# Nanobody mutations at the surface of oligoribonuclease

A phenylalanine projects from a helix of bacterial oligoribonuclease, an enzyme that degrades very short RNAs, and several side chains of the starting nanobody gather around its ring.

Target: MTNKHQEKWVWVDLEMTGLDPETCVIIEVAVIVTDTEFNEEAQYEGVIWQPDERLEEMIPFVKQMHTANGLIQKVKKSQLQLEQAEDAILEMLKANVAEGKGLLAGNSVWQDRRFLTKYMPKVEAYLHYRQIDVSSLKVLASAWHPKDGSPPNKSSNHTALSDIRASMQELQFYRGRFFESSAS

Starting nanobody: QVQLQESGGGLVQAGGSLRLSCAASERTFNIDIAGWFRQGPGKEREFAAAIEWSDGNTYYADSVKGRFTISRDNDKNTVYLQMNSLKPDDTAVYYCAAALGGSKSALFFAQGELYWGQGTQVTVSS

Predicted structure:
Amino acid sequence: MTNKHQEKWVWVDLEMTGLDPETCVIIEVAVIVTDTEFNEEAQYEGVIWQPDERLEEMIPFVKQMHTANGLIQKVKKSQLQLEQAEDAILEMLKANVAEGKGLLAGNSVWQDRRFLTKYMPKVEAYLHYRQIDVSSLKVLASAWHPKDGSPPNKSSNHTALSDIRASMQELQFYRGRFFESSAS
Amino acid sequence: QVQLQESGGGLVQAGGSLRLSCAASERTFNIDIAGWFRQGPGKEREFAAAIEWSDGNTYYADSVKGRFTISRDNDKNTVYLQMNSLKPDDTAVYYCAAALGGSKSALFFAQGELYWGQGTQVTVSS
């Protein structure tokens, strides 16, 4: 276990019923805590129960997507409530990250932060206010290196944890290409 | 920036086939999901088919499942829609659409936060 008072990166991937936190809910959460060198120190994964009414309100394509990947059935069968998931994540963070030393990380993670603010405010409040959004680097790489700034195609197991690890690999690609700190 | 160009529309007899193509102009853009929506006379625009760019998973509206096949060619940055067993109800303007980068791209695709093509008319005569 490394020093939890050092800066940590708290990688999050949420699955949700839609993009608007005012009308949509979280149905799956994955979290991986790393140091600044991508060493994994803790993880959490949970499928969050939601009532059928909330699942039926999804836009038809979104419902088809979550049905096809099996998530809807897991949500219906889940015994995990939102507050229980939040408490478990917070307990994990307190054991591995000092308050305010964890930076939220992920792809389009600003969207995840909107949902954390509404639905998991204890988790959101524990984190540093800054964040690492890999999609910002993706946009810059596309603009500044349009021919060779994109990582190779990557496969996914379609699990929330594997999606986080794919985001970590993407950031490592950008670091290798654009952030050579010792080069002159 | 992404520009999408459809081709392959036209007039076809019921029971016939057409193949739509949609070419994307930028090699280095990171499309995460691409697909087709359609809008029939007097109807709302509706989802028809989609494909995930990296792993090739496909999704279809119930009304076209089994008759339409979506595919892509990475080398040409092109998405195809093979439409078989066409019915008069398939008459519509077909729009190519793409969502860029991020773990939420399917949700962005679903909610119309997309790059859109100009549309191509498909007319199925009885």
């Amino acid at each position: 276990m490394t020093n939890k008072h050092q800066e940590k990166w708290v990688w999050v991937d949420l699955e949700m019923t839609g993009l608007d936190p005012e009308t949509c809910v979280i149905i799956e959460v994955a979290v991986i805590v790393t140091d600044t060198e991508f060493n994994e120190e803790a993880q959490y994964e949970g499928v969050i129960w939601q009532p059928d009414e909330r699942l039926e309100e999804m836009i038809p394509f979104v419902k088809q997507m979550h049905t096809a990947n099996g998530l809807i059935q897991k949500v219906k069968k889940s015994q995990l409530q939102l507050e229980q998931a939040e408490d478990a994540i917070l307990e994990m963070l307190k054991a591995n990250v000092a308050e305010g030393k964890g930076l939220l990380a992920g792809n389009s993670v600003w969207q995840d932060r909107r949902f954390l603010t509404k639905y998991m405010p204890k988790v959101e409040a524990y984190l540093h206010y800054r964040q690492i959004d890999v999609s910002s680097l993706k946009v810059l790489a596309s603009a500044w290196h349009p021919k060779d700034g994109s990582p190779p195609n990557k496969s996914s197991n379609h699990t929330a944890l594997s999606d986080i690890r794919a985001s970590m690999q993407e950031l490592q690609f950008y670091r290798g290409r654009f952030f050579e700190s010792s080069a002159s | 920036q992404v520009q999408l160009q459809e081709s392959g529309g036209g007039l076809v007899q019921a029971g016939g086939s057409l193949r739509l193509s949609c070419a994307a102009s930028e090699r280095t853009f990171n499309i995460d999901i691409a697909g087709w929506f359609r809008q029939g006379p007097g109807k709302e625009r509706e989802f028809a088919a989609a494909i995930e760019w990296s792993d090739g998973n496909t999704y279809y509206a119930d009304s076209v499942k089994g008759r339409f096949t979506i595919s892509r060619d990475n080398d040409k940055n092109t998405v195809y829609l093979q439409m078989n067993s066409l019915k008069p109800d398939d008459t519509a303007v077909y729009y190519c659409a793409a969502a860029l980068g991020g773990s939420k791209s399917a949700l962005f695709f679903a909610q119309g936060e997309l790059y859109w093509g100009q549309g191509t008319q498909v007319t199925v005569s009885s």

All structures and effects here are computed predictions, not measurements. Mutations always belong to the nanobody, whose numbering is sequential rather than by an antibody scheme. Each design is compared with the template, the best design so far.

## 1. E52K

What does reversing a charge in CDR2 do?

Prediction: E52K ranks better and becomes the template. Neither glutamate nor lysine holds a steady contact, so any benefit is presumably indirect. Elsewhere, the binder's Gly101 backbone gains a hydrogen bond to target Lys138, and its Lys104 meets target Gln111.

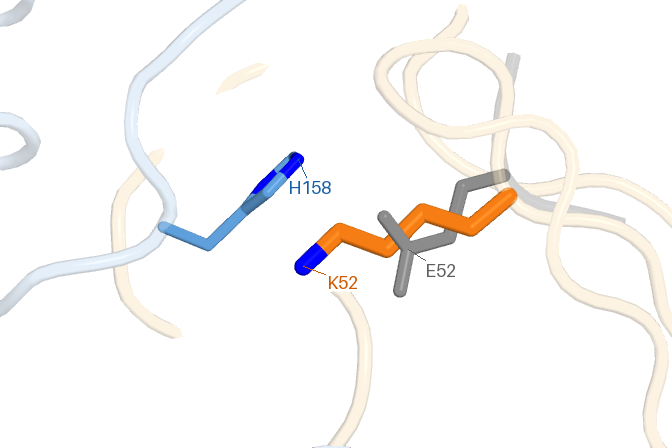
E52K with target His158, showing the old side chain in gray, the new in orange and target residues in blue. Throughout, dashed lines are the polar contacts of just the one model drawn; the text follows the consensus of the predictions, so the two can differ.

## 2. L107P and Q111F

How does CDR3 respond to a proline and a phenylalanine?

Prediction: The pair ranks far worse, with no reliable binding arrangement. In the template, binder Leu107 nestles among target Met16, Leu19, Val62 and Met65, and binder Gln111 touches target Leu19. Proline may distort the loop, though the mutations cannot be judged separately.

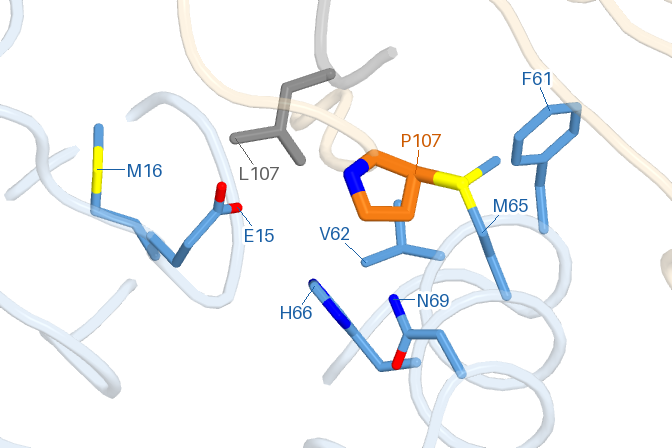
L107P with target Met16, Phe61, Val62 and Met65.

## 3. Q111V

What if this CDR3 glutamine becomes valine?

Prediction: The ranking is about the same, and the template stays. Valine rests against target Leu19 as glutamine does, suggesting that the amide is dispensable.

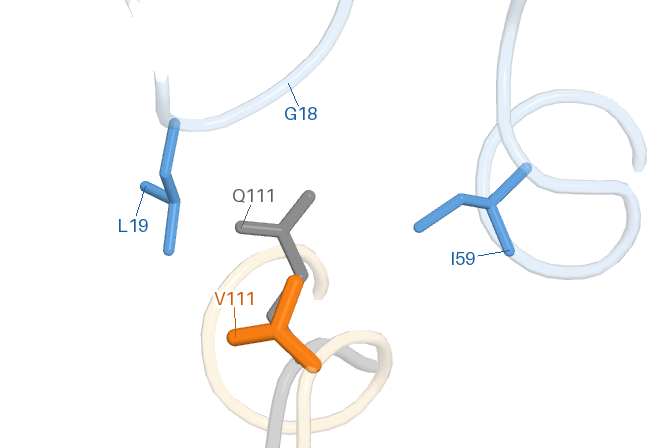
Q111V with target Gly18, Leu19 and Ile59.

## 4. Y59G and A110L

What follows from shrinking a CDR2 residue and enlarging one in CDR3?

Prediction: The modelled interaction gets weaker, and the pose becomes uncertain. In the template, binder Tyr59 lies across target Phe61, Gln64 and Met65, while binder Ala110 also touches Phe61. Removing the ring or adding bulk could each upset that fit.

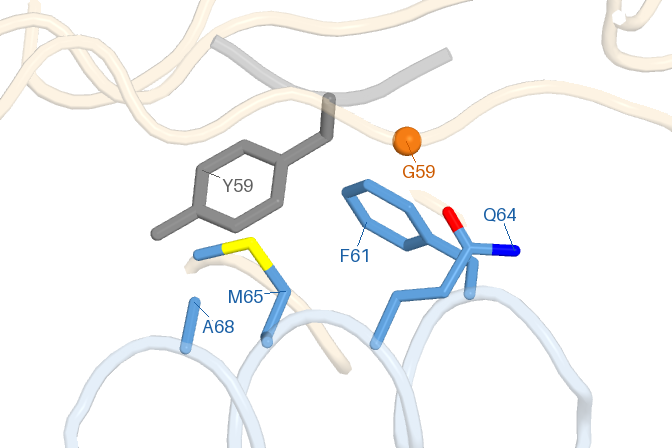
Y59G with target Phe61, Gln64, Met65 and Ala68.

## 5. R27L and L114A

How do a CDR1 leucine and a CDR3 alanine fare?

Prediction: Together they rank better and enter the template. Leu27 gives up the arginine's contacts with target Pro146 and Lys147, and position 114 has no steady contact before or after. Binder Thr28 now meets target Pro146 and hydrogen-bonds to target Ser142. Removing a positive charge beside a lysine may help CDR1 settle, but neither mutation is isolated.

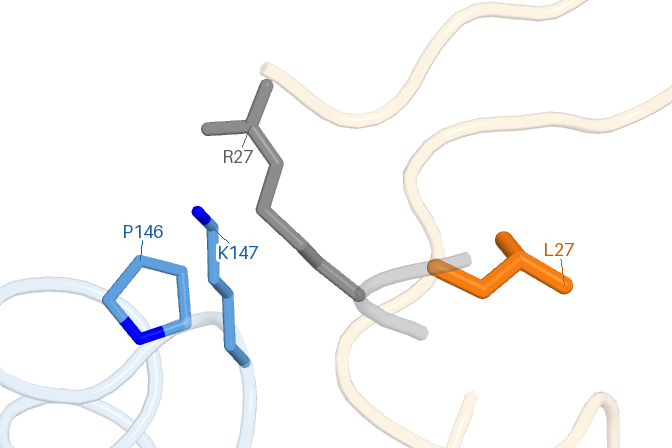
R27L with target Pro146 and Lys147.

## 6. F108S

What happens when serine replaces this CDR3 ring?

Prediction: F108S is predicted to weaken binding. Binder Phe108 fits against target Leu19, Trp110 and Gln111, whereas serine only grazes Leu19. A small polar group probably leaves this largely hydrophobic patch uncovered.

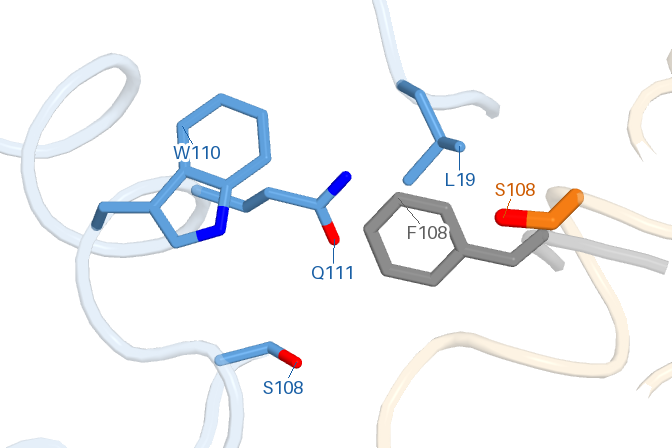
F108S with target Leu19, Trp110 and Gln111.

## 7. N30T and K104S

What is the effect of threonine in CDR1 with serine in CDR3?

Prediction: The ranking hardly moves, so the template stays. Binder Lys104 forms salt bridges with target Asp13 and Asp112, while serine merely brushes target Leu14 and Met16. Binder Thr30 adds a faint touch on target Asn153. The salt bridges may contribute little overall, or new contacts from binder Thr28 and Phe29 may compensate.

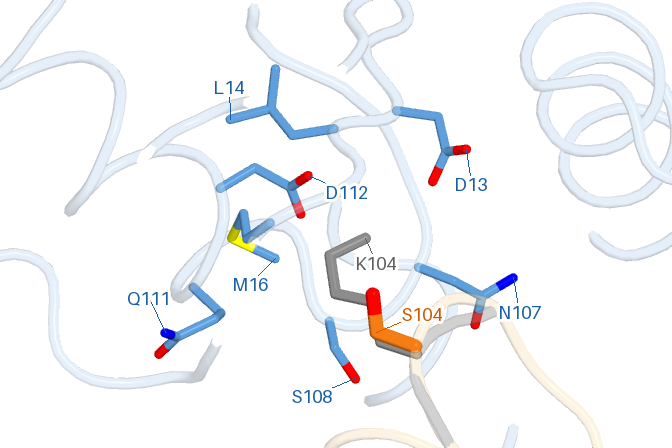
K104S with target Asp13, Leu14, Met16 and Asp112.

## 8. A110L

What does this CDR3 leucine do alone?

Prediction: A110L is computed to be unfavorable. Leucine keeps alanine's contact with target Phe61 and reaches target Ile59, but binder Phe109 loses its own contact with Phe61. The extra bulk seems to crowd a neighbor.

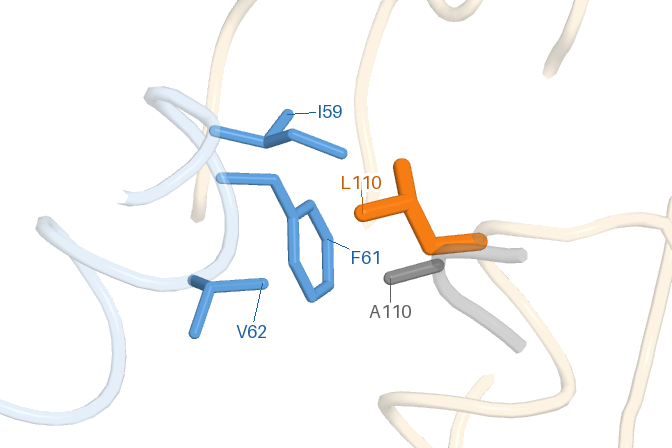
A110L with target Ile59, Phe61 and Val62.

## 9. I33V and F108L

How do smaller hydrophobic residues in CDR1 and CDR3 compare?

Prediction: This design is predicted to bind worse. Val33 scarcely reaches target Phe61, which isoleucine contacts fully. Leu108 retains target Leu19 but loses Trp110 and Gln111. Either loss of packing could be responsible.

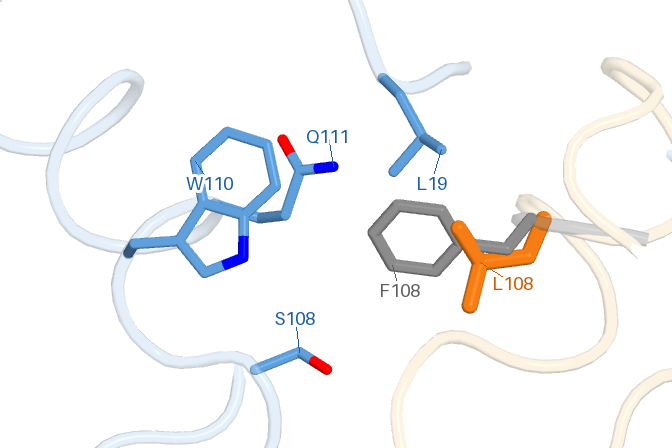
F108L with target Leu19, Trp110 and Gln111.

## 10. Q111E and E113Y

What if CDR3 gains a glutamate at one position and trades another for tyrosine?

Prediction: The design ranks far worse, and no dependable pose emerges. In the template, binder Gln111 touches target Leu19 and binder Glu113 has no steady partner. A charge beside leucine could be costly, but the tyrosine might also disturb the loop.

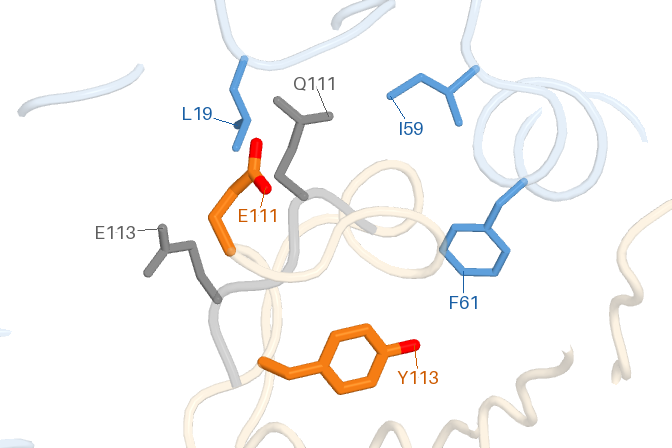
Q111E and E113Y, laid onto the template's pose, with target Leu19, Ile59 and Phe61.

## 11. L107D

What does aspartate do in place of this CDR3 leucine?

Prediction: L107D is computed to be strongly unfavorable. Leucine sits among target Met16, Gly18, Leu19 and Val62, but aspartate only skims Val62. The pose shifts, and binder Phe108 loses target Trp110 and Gln111. This pocket apparently needs a nonpolar occupant, since burying a charge means stripping away its water.

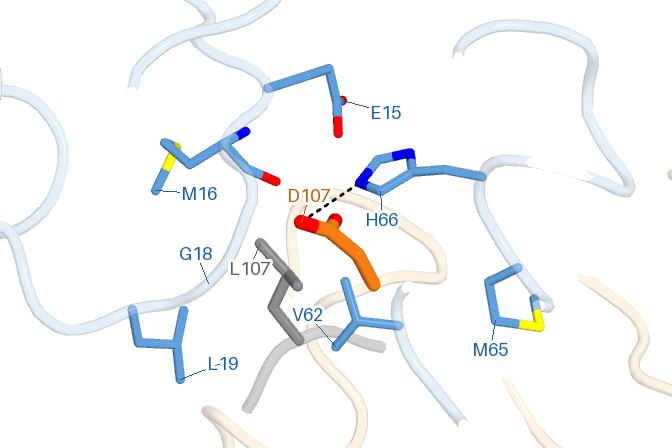
L107D with target Met16, Gly18, Leu19 and Val62.

## 12. A50M and Y59V

How does redistributing bulk within CDR2 work out?

Prediction: The modelled interaction gets much weaker. Met50 touches target Phe61 more fully than alanine does, yet binder Ile33 and Phe109 lose that ring. Val59 keeps target Phe61 and Gln64 but misses Met65. Crowding and lost coverage may both contribute.

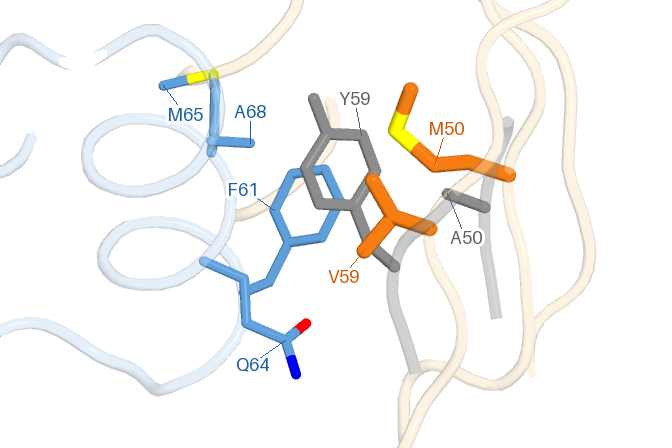
Y59V and A50M with target Phe61, Gln64 and Met65.

## 13. Y59R and F108I

What if arginine and isoleucine replace rings in CDR2 and CDR3?

Prediction: The combination is predicted to bind far worse. Of the tyrosine's target partners, Arg59 keeps only Phe61; of the phenylalanine's, Ile108 keeps only Leu19. Neither seems to substitute for a flat ring, though their separate costs are unknown.

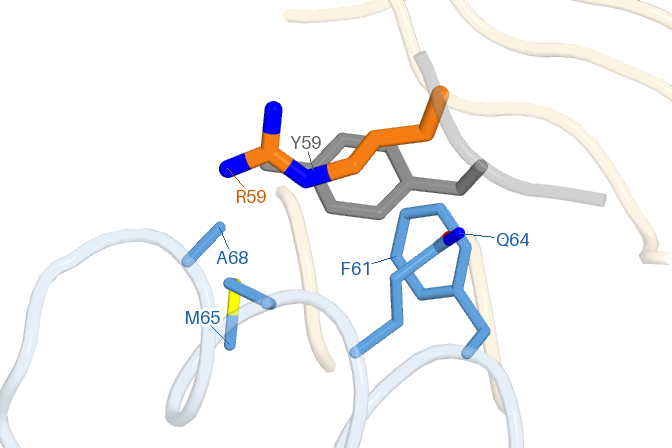
Y59R with target Phe61, Gln64 and Met65.

## 14. K104Y and F108T

What comes of adding a ring at one CDR3 position and removing one at another?

Prediction: The result ranks far worse. Tyr104 trades the salt bridges for a hydrogen bond to target Asp112 and lies against target Met16, Leu19 and Gln111. Thr108 makes only glancing contact with target Leu19. The lost phenylalanine is a plausible cause, given F108S, but the tyrosine may share responsibility.

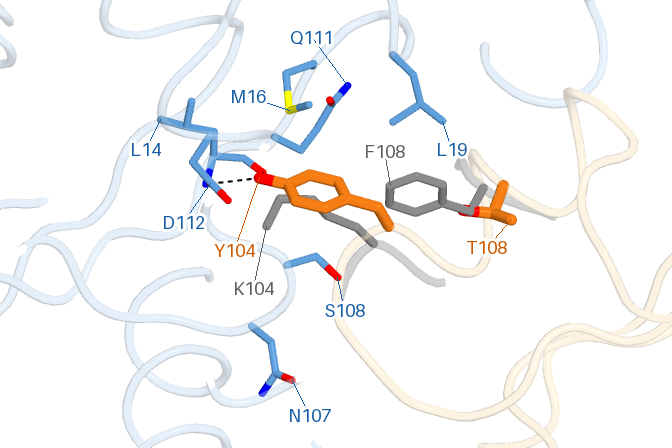
K104Y and F108T with target Met16, Leu19, Gln111 and Asp112.

## 15. F108Y

What does adding a hydroxyl to this CDR3 ring do?

Prediction: F108Y is computed to be roughly neutral and is not carried forward. Tyrosine keeps target Leu19 but loses Trp110 and Gln111. Leucine and isoleucine show that same pattern in worse-ranking designs, so contacts alone do not explain the result. Aromatic size or shape may be what matters.

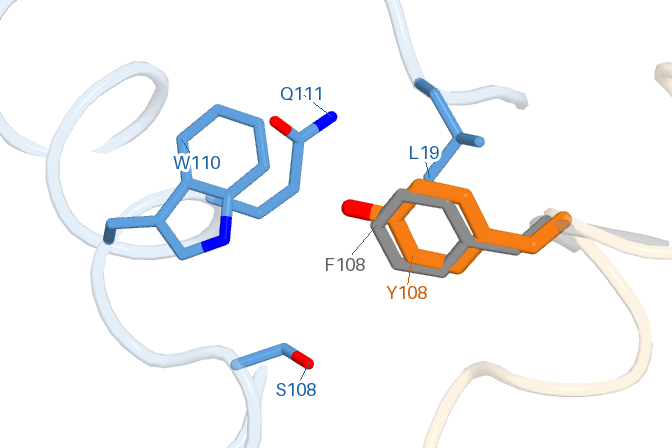
F108Y with target Leu19, Trp110 and Gln111.

## 16. T58H and Y59V

How do these neighboring CDR2 mutations fare?

Prediction: They are predicted to weaken binding. His58 loses threonine's light touch on target Gln64, and Val59 again falls short of target Met65. Both designs containing Y59V rank worse, which implicates the valine without isolating it.

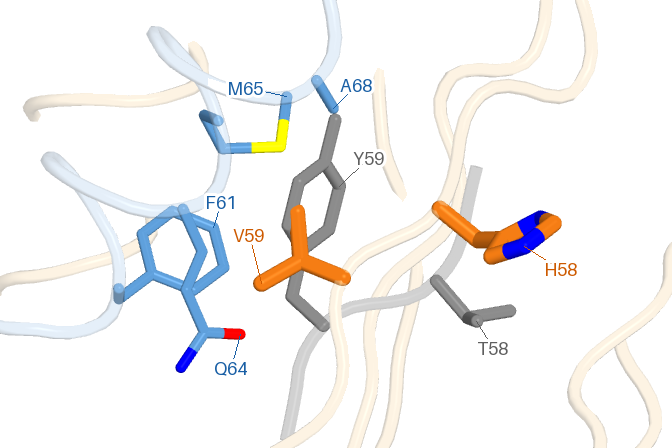
Y59V and T58H with target Phe61, Gln64 and Met65.

## 17. Y59F and G101D

What happens with phenylalanine in CDR2 and aspartate in CDR3?

Prediction: The pair is predicted to strengthen binding and joins the template. Phe59 preserves contact with target Phe61, Gln64 and Met65, suggesting that the hydroxyl is unnecessary. Asp101 hydrogen-bonds through its backbone to target Lys138, which glycine only grazes in the preceding template. Opposite charges might help, although no salt bridge appears, and neither mutation can claim the gain alone.

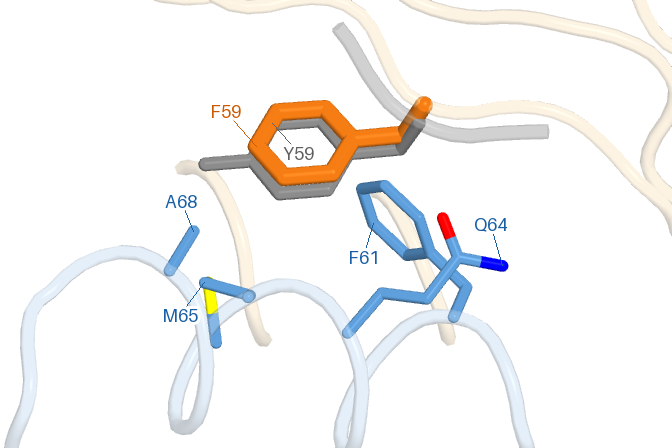
Y59F with target Phe61, Gln64 and Met65.

## What the target wants from a binder

The best design carries R27L, E52K, Y59F, G101D and L114A. It ranks far better than the start, and its predicted interface is confident.

Final nanobody: QVQLQESGGGLVQAGGSLRLSCAASELTFNIDIAGWFRQGPGKEREFAAAIKWSDGNTFYADSVKGRFTISRDNDKNTVYLQMNSLKPDDTAVYYCAAALDGSKSALFFAQGEAYWGQGTQVTVSS

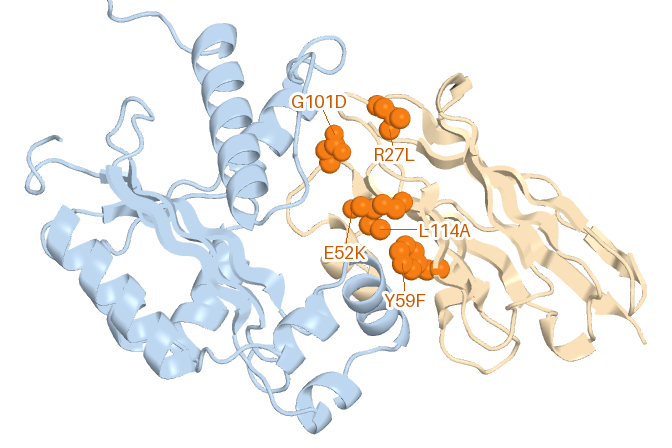
The whole final complex, with the target pale blue, the binder pale orange and side chains that differ from the start as orange spheres.

The predictions favor a hydrophobic core. Binder position 107 suits leucine, which fills the pocket of target Met16, Gly18, Leu19, Val62 and Met65. Binder position 108 prefers phenylalanine or tyrosine against target Leu19. Binder position 59 appears to need an aromatic ring spanning target Phe61, Gln64 and Met65.

Around target Phe61, the predictions favor keeping the close fit of binder Ile33, Phe47, Ala50, Phe109 and Ala110. At the edge, binder Thr28 and Phe29 engage the target stretch from Lys138 to Ser150, and binder Asp101 bonds to Lys138. Binder Lys104 pairs with target Asp13 and Asp112, though serine is tolerated alongside N30T, and binder position 111 accepts glutamine or valine.

The predictions argue against aspartate at binder position 107, nonaromatic residues at 108 and extra bulk at 110. On the evidence of paired mutations only, they also discourage proline at 107, losing the ring at 59, enlarging Ala50 and placing glutamate at 111.